# Recognizing a loop on ferrous iron transport protein A

A phenylalanine projects from a loop of the target, ferrous iron transport protein A from Eubacteriales, and reaches between the VH and VL domains of an antibody Fv. All structures and changes in binding described here are computed, not measured.

Target: MNELIRLCDLQINKTAVVAEFCAGKMTQRINDLGIVEGSEITPVFIAPFGDPVAYSVKHTLIALRRKDSRLILVRCEDDI

Starting Fv: VH: EVQLVESGGGLVQPGGSLRLSCAASGFTISSFYMHWVRQAPGKGLEWVASIHSGSGDISYADSVKGRFTISADTSKNTAYLQMNSLRAEDTAVYYCARIMNFTGPSEEDKKLYWGQGTLVTVSS VL: DIQMTQSPSSLSASVGDRVTITCRASQSIGNFLAWYQQKPGKAPKLLIYSASTLDSGVPSRFSGSRSGTDFTLTISSLQPEDFATYYCQQSYDTPYTFGQGTKVEIK

Co-folded model of the target and the binder:
Amino acid sequence: MNELIRLCDLQINKTAVVAEFCAGKMTQRINDLGIVEGSEITPVFIAPFGDPVAYSVKHTLIALRRKDSRLILVRCEDDI
Amino acid sequence: EVQLVESGGGLVQPGGSLRLSCAASGFTISSFYMHWVRQAPGKGLEWVASIHSGSGDISYADSVKGRFTISADTSKNTAYLQMNSLRAEDTAVYYCARIMNFTGPSEEDKKLYWGQGTLVTVSS
Amino acid sequence: DIQMTQSPSSLSASVGDRVTITCRASQSIGNFLAWYQQKPGKAPKLLIYSASTLDSGVPSRFSGSRSGTDFTLTISSLQPEDFATYYCQQSYDTPYTFGQGTKVEIK
């Protein structure tokens, strides 16, 4: 059973699939970056002082602040 | 070459005011988060405030809220820290820092830079 | 606020020693942790971000690791230029708090 976790809690270099948004009006801004339900997303770099974290989506780097990434729920596939 | 130069420190009495400047060169300030971090003599590091002047995002530590104002003037490529109602516990070296932007086009965009620091002494 | 408890507060070591510094967060912060080196009269220098990623130009004798809310900075073979004060810093949420520091001194 794969639980939903907040994107900001996803381990660096782990790939997950975007499942839900807790974002209200912010959902459209996130979608405009190319992050939609079903998108594979991987945190790659975490800046000092928290903002922003660089995420890989379709081989493009997208920066999200923690206040935004906490509003995105992702599902990690557990193959083992 | 990326450089940050702080200025405006000095000796001030409790209740007084100072304005610190962080003059930036080698990059456009509005593309980056800029932070102020302070260090009291012989003590550890304390985060004070941040600004992203491009997005208007601003944050403060609770210890300075209502007394300090961070700002930027993009035409001068300079960040500022206006410090009012100063207290003895505000005595510190104040550093400005530019946080990396991992989506930037150059390798210099992906590095953290610090200024040299400017000393603020609040004493009767 | 997220408290960062760093230990030890100081240590004495010889060139060539393996040095380990630990930092514990008061709540889960994921990999949102950085390590800094600071020498007297100088600004801090970033060593490690994302808990375990070396900053560009940092020698490979430095490494970072995480176990839950415990974070470790390791210097595998201490060099003369490594005598400094080291700070951890959580980058999870404001205020971005630092540990109290660990002073590494020559024995």
């Amino acid at each position: 059973m794969n639980e939903l976790i907040r994107l900001c809690d996803l381990q660096i270099n782990k790939t997950a699939v975007v499942a839900e948004f807790c974002a209200g009006k912010m959902t459209q801004r996130i979608n405009d970056l190319g992050i939609v339900e079903g998108s594979e997303i991987t945190p790659v770099f975490i800046a000092p002082f928290g903002d922003p974290v660089a995420y890989s989506v379709k081989h493009t780097l997208i920066a999200l602040r923690r206040k935004d990434s906490r509003l995105i729920l992702v599902r990690c596939e557990d193959d083992i | 070459e990326v450089q940050l130069v702080e200025s405006g420190g000095g000796l001030v009495q409790p209740g007084g005011s100072l304005r610190l400047s962080c003059a930036a060169s080698g990059f456009t300030i509005s593309s980056f988060y800029m932070h102020w971090v302070r260090q009291a003599p012989g003590k550890g590091l304390e985060w004070v405030a941040s600004i992203h002047s491009g997005s208007g995002d601003i944050s403060y530590a609770d210890s300075v809220k209502g007394r300090f104002t961070i700002s930027a003037d993009t035409s001068k490529n300079t960040a500022y820290l206006q410090m009012n109602s100063l207290r003895a516990e505000d005595t510190a070296v104040y550093y400005c820092a530019r946080i990396m932007n991992f989506t930037g086009p150059s390798e210099e965009d992906k590095k953290l830079y610090w200024g040299q620091g400017t000393l603020v002494t609040v004493s009767s | 606020d997220i408290q960062m408890t760093q230990s030890p507060s100081s240590l004495s070591a010889s060139v060539g020693d393996r040095v380990t510094i630990t930092c514990r967060a008061s709540q889960s912060i994921g990999n949102f942790l950085a390590w800094y080196q600071q020498k007297p009269g100088k600004a801090p220098k970033l060593l490690i971000y994302s808990a375990s990623t070396l900053d560009s130009g940092v020698p490979s004798r430095f490494s970072g690791s995480r176990s839950g809310t415990d974070f470790t900075l390791t210097i595998s073979s201490l060099q003369p230029e490594d005598f400094a004060t080291y700070y951890c810093q959580q980058s999870y949420d404001t205020p971005y708090t630092f540990g109290q520091g660990t002073k590494v001194e020559i024995k």

Numbering runs sequentially along each chain, and antibody residues are marked VH or VL. The phenylalanine, target Phe49, lies among VH His35, Val37, Trp47 and Ile99 and VL Gln89, Ser91, Tyr96 and Phe98. Nearby, VH Asp57 forms salt bridges with target Arg65 and Lys67. Each trial is compared with the parent sequence, the best design so far.

## 1. Isoleucine in place of VL Ser91

This CDR-L3 serine rests against target Pro48 and Phe49 and shares a backbone hydrogen bond with Gly50. The mutation ranks worse and is dropped. No reliable structure emerges, but a branched side chain may crowd the loop.

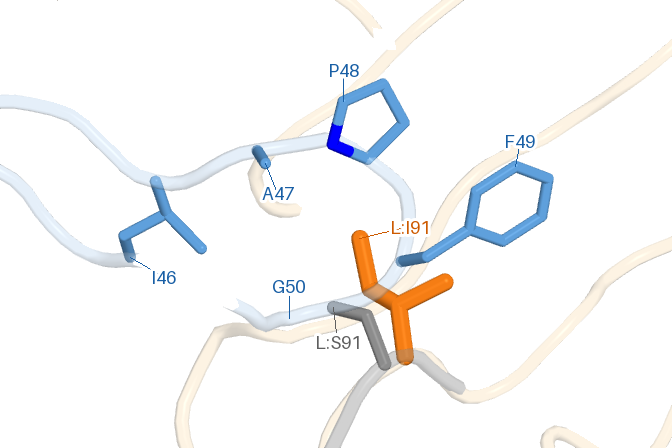
Isoleucine (orange) in place of VL Ser91 (gray), with target Ile46 through Gly50 (blue). These views use one predicted model apiece and draw its polar contacts as dashes; some don't hold up in repeat predictions, and the text doesn't count them.

## 2. Glutamate in place of VL Tyr49

The framework tyrosine lies against target Pro48. Glutamate is predicted to destabilize the complex, so tyrosine stays. The new contacts are uncertain, though a carboxylate is probably a poor partner for the nonpolar proline ring.

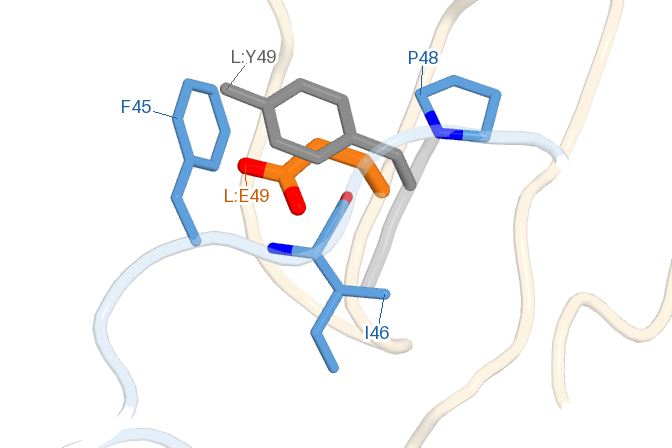
Glutamate in place of VL Tyr49, with target Phe45, Ile46 and Pro48.

## 3. Valine in place of VH Phe102

From CDR-H3, this ring covers target Phe45, Ala47 and Ala54. Valine ranks about the same, and the parent sequence stands. It touches target Pro52 instead, while VH Met100 and Lys110 take up Phe45 and VL Ser91 loses its backbone bond to Gly50. The neighbors apparently compensate for the missing ring.

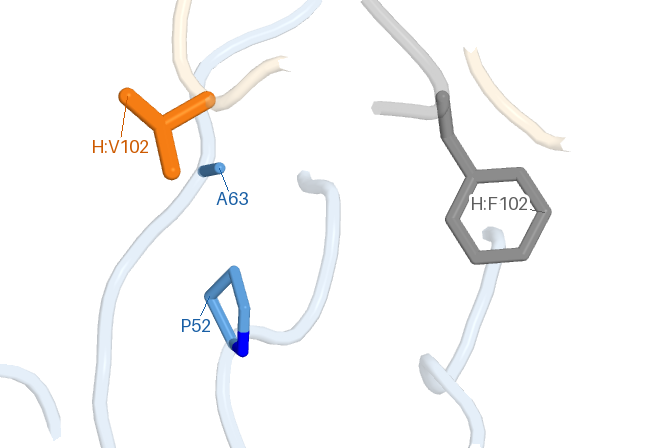
Valine in place of VH Phe102, with the parent superposed on the new pose, beside target Pro52 and Ala63.

## 4. Tyrosine in place of VH Leu112

This CDR-H3 leucine contacts target Pro48. The calculation disfavors tyrosine, and leucine is retained. The variant cannot be placed with confidence; the larger ring may lack room beside the proline.

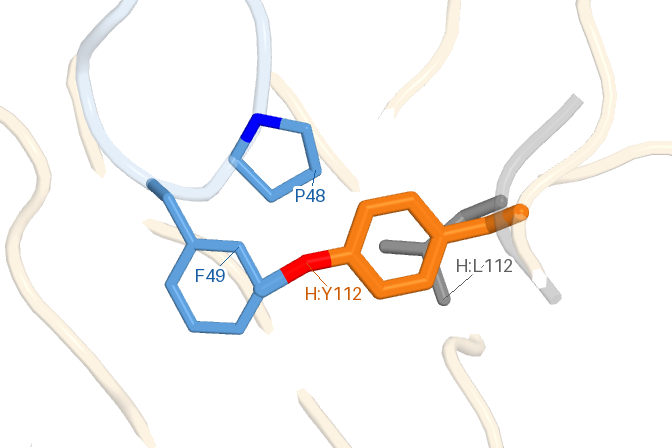
Tyrosine in place of VH Leu112, near target Pro48 and Phe49.

## 5. Asparagine in place of VL Ala34

The alanine, in CDR-L1, only grazes target Pro48. The variant is expected to be a weaker binder and is set aside. Its geometry is unresolved, but a larger, polar group might fit poorly so near the proline.

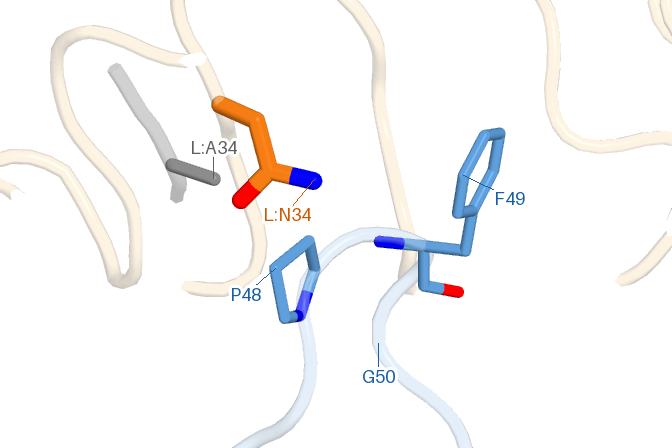
Asparagine in place of VL Ala34, with target Pro48, Phe49 and Gly50.

## 6. Glutamine in place of VL Ser91

The serine adjoins target Pro48 and Phe49, its backbone bonded to Gly50. Glutamine ranks worse, leaving serine in place. Although no dependable pose results, polar glutamine and nonpolar isoleucine share greater bulk, which suggests a size limit.

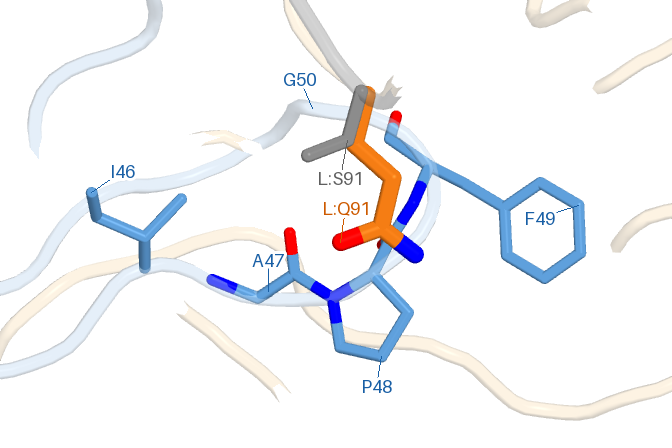
Glutamine in place of VL Ser91, superposed on the parent's pose, with target Ile46 through Gly50.

## 7. Isoleucine in place of VH Thr103

This CDR-H3 threonine lies along a target strand at Leu61, Ile62 and Ala63. Predicted binding is essentially unchanged, and the mutation is not adopted. Isoleucine meets the same residues, and VH Ser55 gains a hydrogen bond to target Arg65. Either β-branched side chain seems to suit the strand.

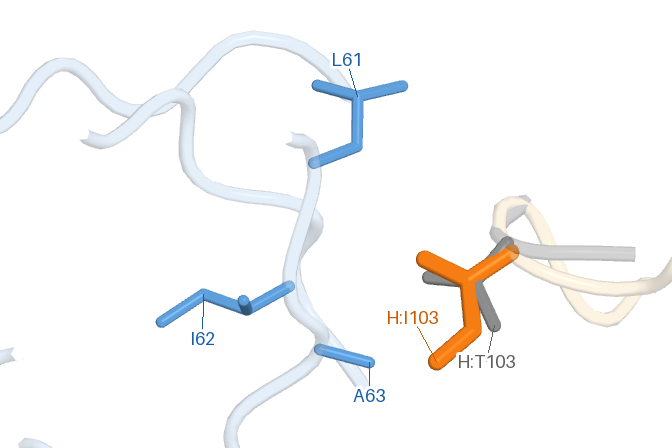
Isoleucine in place of VH Thr103, with target Leu61, Ile62 and Ala63.

## 8. Aspartate in place of VL Tyr49

Tyrosine here offers its ring to target Pro48. Aspartate is disfavored by the calculation and discarded. Like glutamate, it yields no trustworthy structure. Lost packing, added charge or both could explain the two results.

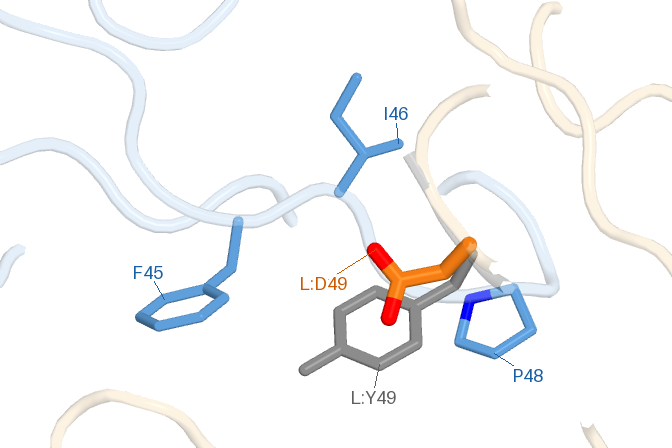
Aspartate in place of VL Tyr49, near target Phe45, Ile46 and Pro48.

## 9. Valine in place of VL Asn31

This CDR-L1 asparagine leans on target Ile12. The variant ranks roughly level with the parent sequence, which is kept. Valine only brushes target Ile12 and Ile46, probably too lightly to profit from its hydrophobicity.

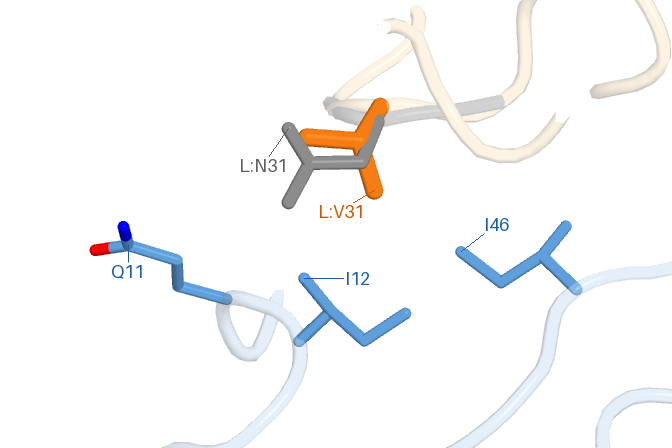
Valine in place of VL Asn31, with target Gln11, Ile12 and Ile46.

## 10. Proline in place of VH Phe102

The phenylalanine spans target Phe45, Ala47 and Ala54. Proline is predicted to destabilize the complex and is not carried forward. Its contacts cannot be assigned reliably. Since valine is tolerated, proline's constraint on the backbone is a likelier cause than loss of the aromatic ring alone.

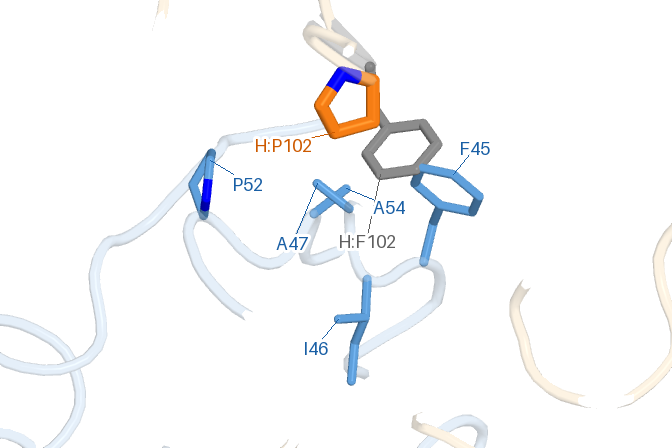
Proline in place of VH Phe102, with target Phe45, Ile46, Ala47, Pro52 and Ala54.

## 11. Tyrosine in place of VL Phe32

This CDR-L1 ring sits against target Ile46 and Val53. Tyrosine ranks better and enters the parent sequence. It preserves both contacts, while VL Thr53 reaches target Phe45 and VL Ser91 gains a hydrogen bond to the backbone of target Phe49. The hydroxyl has no evident partner, so the benefit may be indirect.

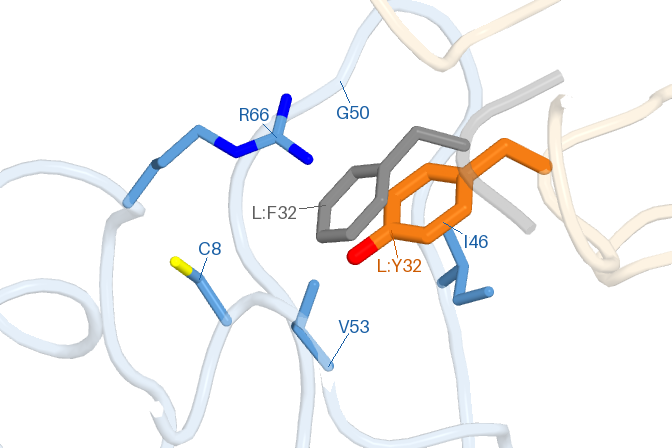
Tyrosine in place of VL Phe32, with target Cys8, Ile46, Gly50, Val53 and Arg66.

## 12. Aspartate in place of VH Tyr33

The CDR-H1 tyrosine contacts target Asp51, Pro52 and Arg65. The variant is expected to be a stronger binder and becomes the parent sequence.

Aspartate forms a salt bridge with target Arg65, taking over from VH Asp57, and VH His52 now packs against and hydrogen-bonds to that arginine. VH Trp114 meets target Phe49, although VH Leu112 leaves Pro48 and VL Ser91 loses its recently gained hydrogen bond. Better pairing around the arginine plausibly outweighs these losses.

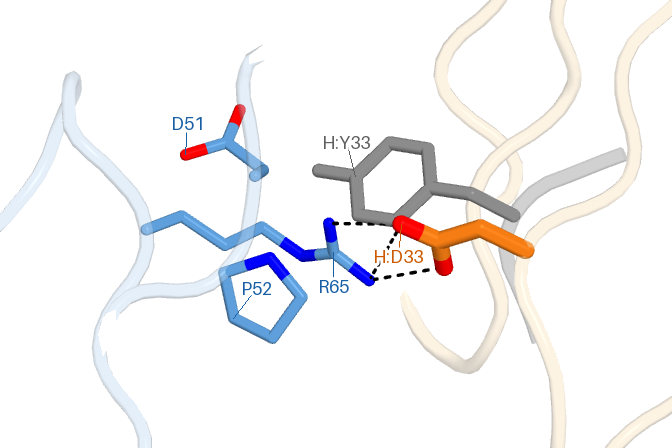
Aspartate in place of VH Tyr33, with target Asp51, Pro52 and Arg65.

## 13. Tryptophan in place of VH His52

This CDR-H2 histidine touches target Asp51 and Arg65, hydrogen-bonding to the latter. The calculation shows no clear preference, so histidine remains. Tryptophan keeps the packing without the hydrogen bond. Target Arg65 trades its salt bridge to VH Asp33 for one to VH Asp57 and bonds to VH Ser55, while VH Ile99 reaches target Pro48. The exchanges appear to cancel.

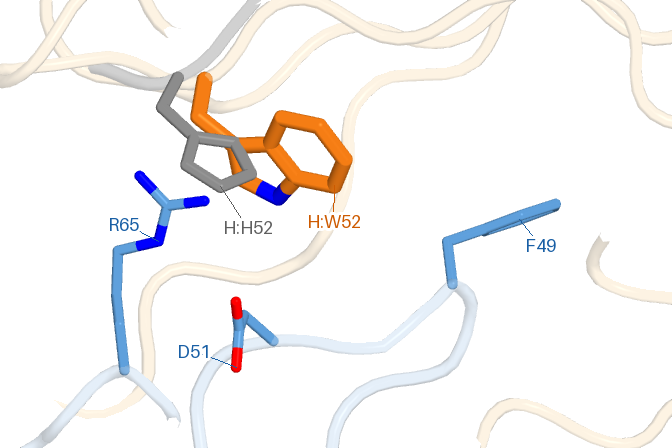
Tryptophan in place of VH His52, with target Phe49, Asp51 and Arg65.

## 14. Tryptophan in place of VH Ile99

This CDR-H3 isoleucine lines the pocket for target Phe49. Tryptophan ranks far worse and is rejected. It touches target Ala47, Pro48 and Phe49, and VL Gln89 gains a hydrogen bond to the Pro48 backbone. However, VL Phe98 loses target Phe49 and VH Met100 loses Ala47. Despite its wider reach, the indole probably keeps the loop from seating fully.

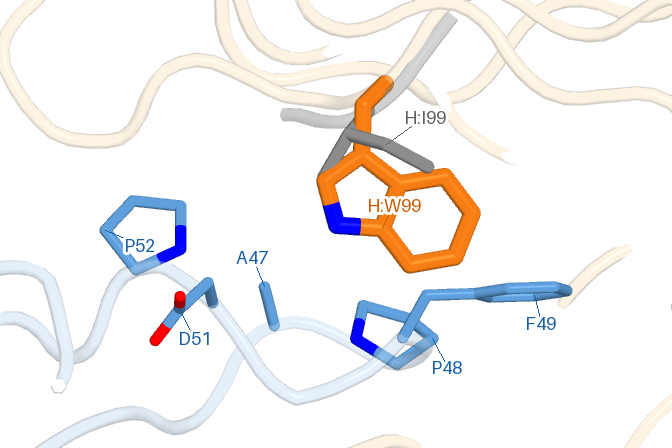
Tryptophan in place of VH Ile99, with target Ala47, Pro48, Phe49, Asp51 and Pro52.

## 15. Glutamate in place of VL Tyr96

In the parent sequence, this CDR-L3 tyrosine rests on target Phe49 and Gly50. The mutation is predicted to stabilize the complex and is kept.

Glutamate retains only the Phe49 contact. VH Phe102, VH Leu112 and VL Tyr32 pick up target Pro52, Pro48 and Gly50, respectively, while VH Thr103, VH Trp114 and VL Ser91 release target Leu61, Phe49 and Pro48. The loop may settle differently, but with no new salt bridge, the contacts do not clearly explain the gain.

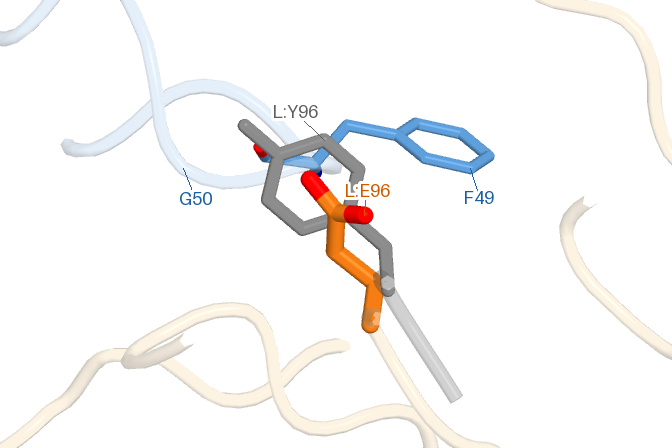
Glutamate in place of VL Tyr96, with target Phe49 and Gly50.

## 16. Asparagine in place of VH Ser31

This CDR-H1 serine makes no persistent contact with the target. The ranking hardly moves, and serine stays. Asparagine likewise finds no lasting partner, presumably because the position lies outside the interface.

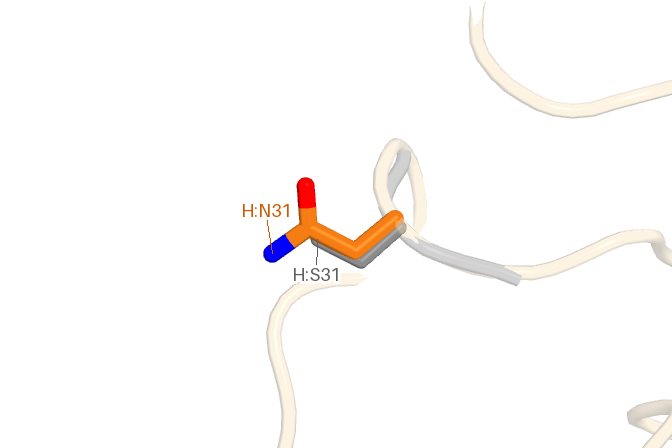
Asparagine in place of VH Ser31, with no target residue near enough to show.

## The resulting design

The best design combines tyrosine in place of VL Phe32, aspartate in place of VH Tyr33 and glutamate in place of VL Tyr96. It ranks far better than the starting Fv, and its interface is predicted with confidence.

Final Fv: VH: EVQLVESGGGLVQPGGSLRLSCAASGFTISSFDMHWVRQAPGKGLEWVASIHSGSGDISYADSVKGRFTISADTSKNTAYLQMNSLRAEDTAVYYCARIMNFTGPSEEDKKLYWGQGTLVTVSS VL: DIQMTQSPSSLSASVGDRVTITCRASQSIGNYLAWYQQKPGKAPKLLIYSASTLDSGVPSRFSGSRSGTDFTLTISSLQPEDFATYYCQQSYDTPETFGQGTKVEIK

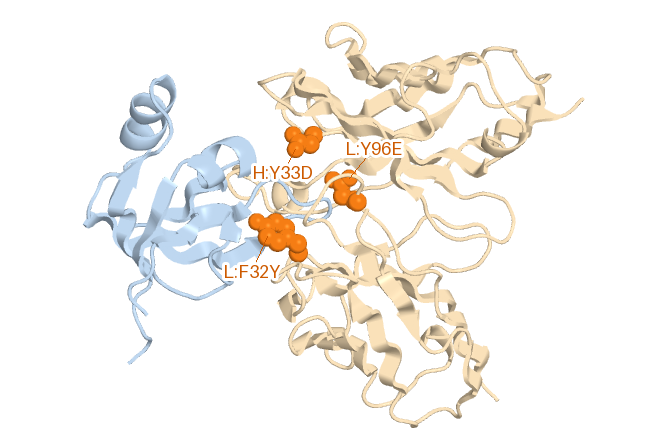
The whole final complex, with the target pale blue, the Fv pale orange and the mutated side chains as orange spheres.

## What the target asks of a binder

The predictions favor an uncrowded, largely hydrophobic pocket for target Phe49, lined by VH His35, Val37, Trp47 and Ile99 and VL Gln89 and Phe98. They prefer small residues at VL 34 and 91 and, for unclear reasons, glutamate over tyrosine at VL 96. Target Pro48 is best served by nonpolar surfaces such as VL Tyr49 and VH Leu112.

Around this core, the calculation favors tyrosine at VL 32 against target Ile46, and aspartate at VH 33 opposite target Arg65, with VH Asp57 pairing with target Lys67. VH 31, 52 and 103 and VL 31 accept the replacements tried without clear benefit, as VH 102 accepts valine. The predictions argue against acidic residues at VL 49, proline at VH 102 and added bulk at VL 34, VL 91, VH 112 and, above all, VH 99.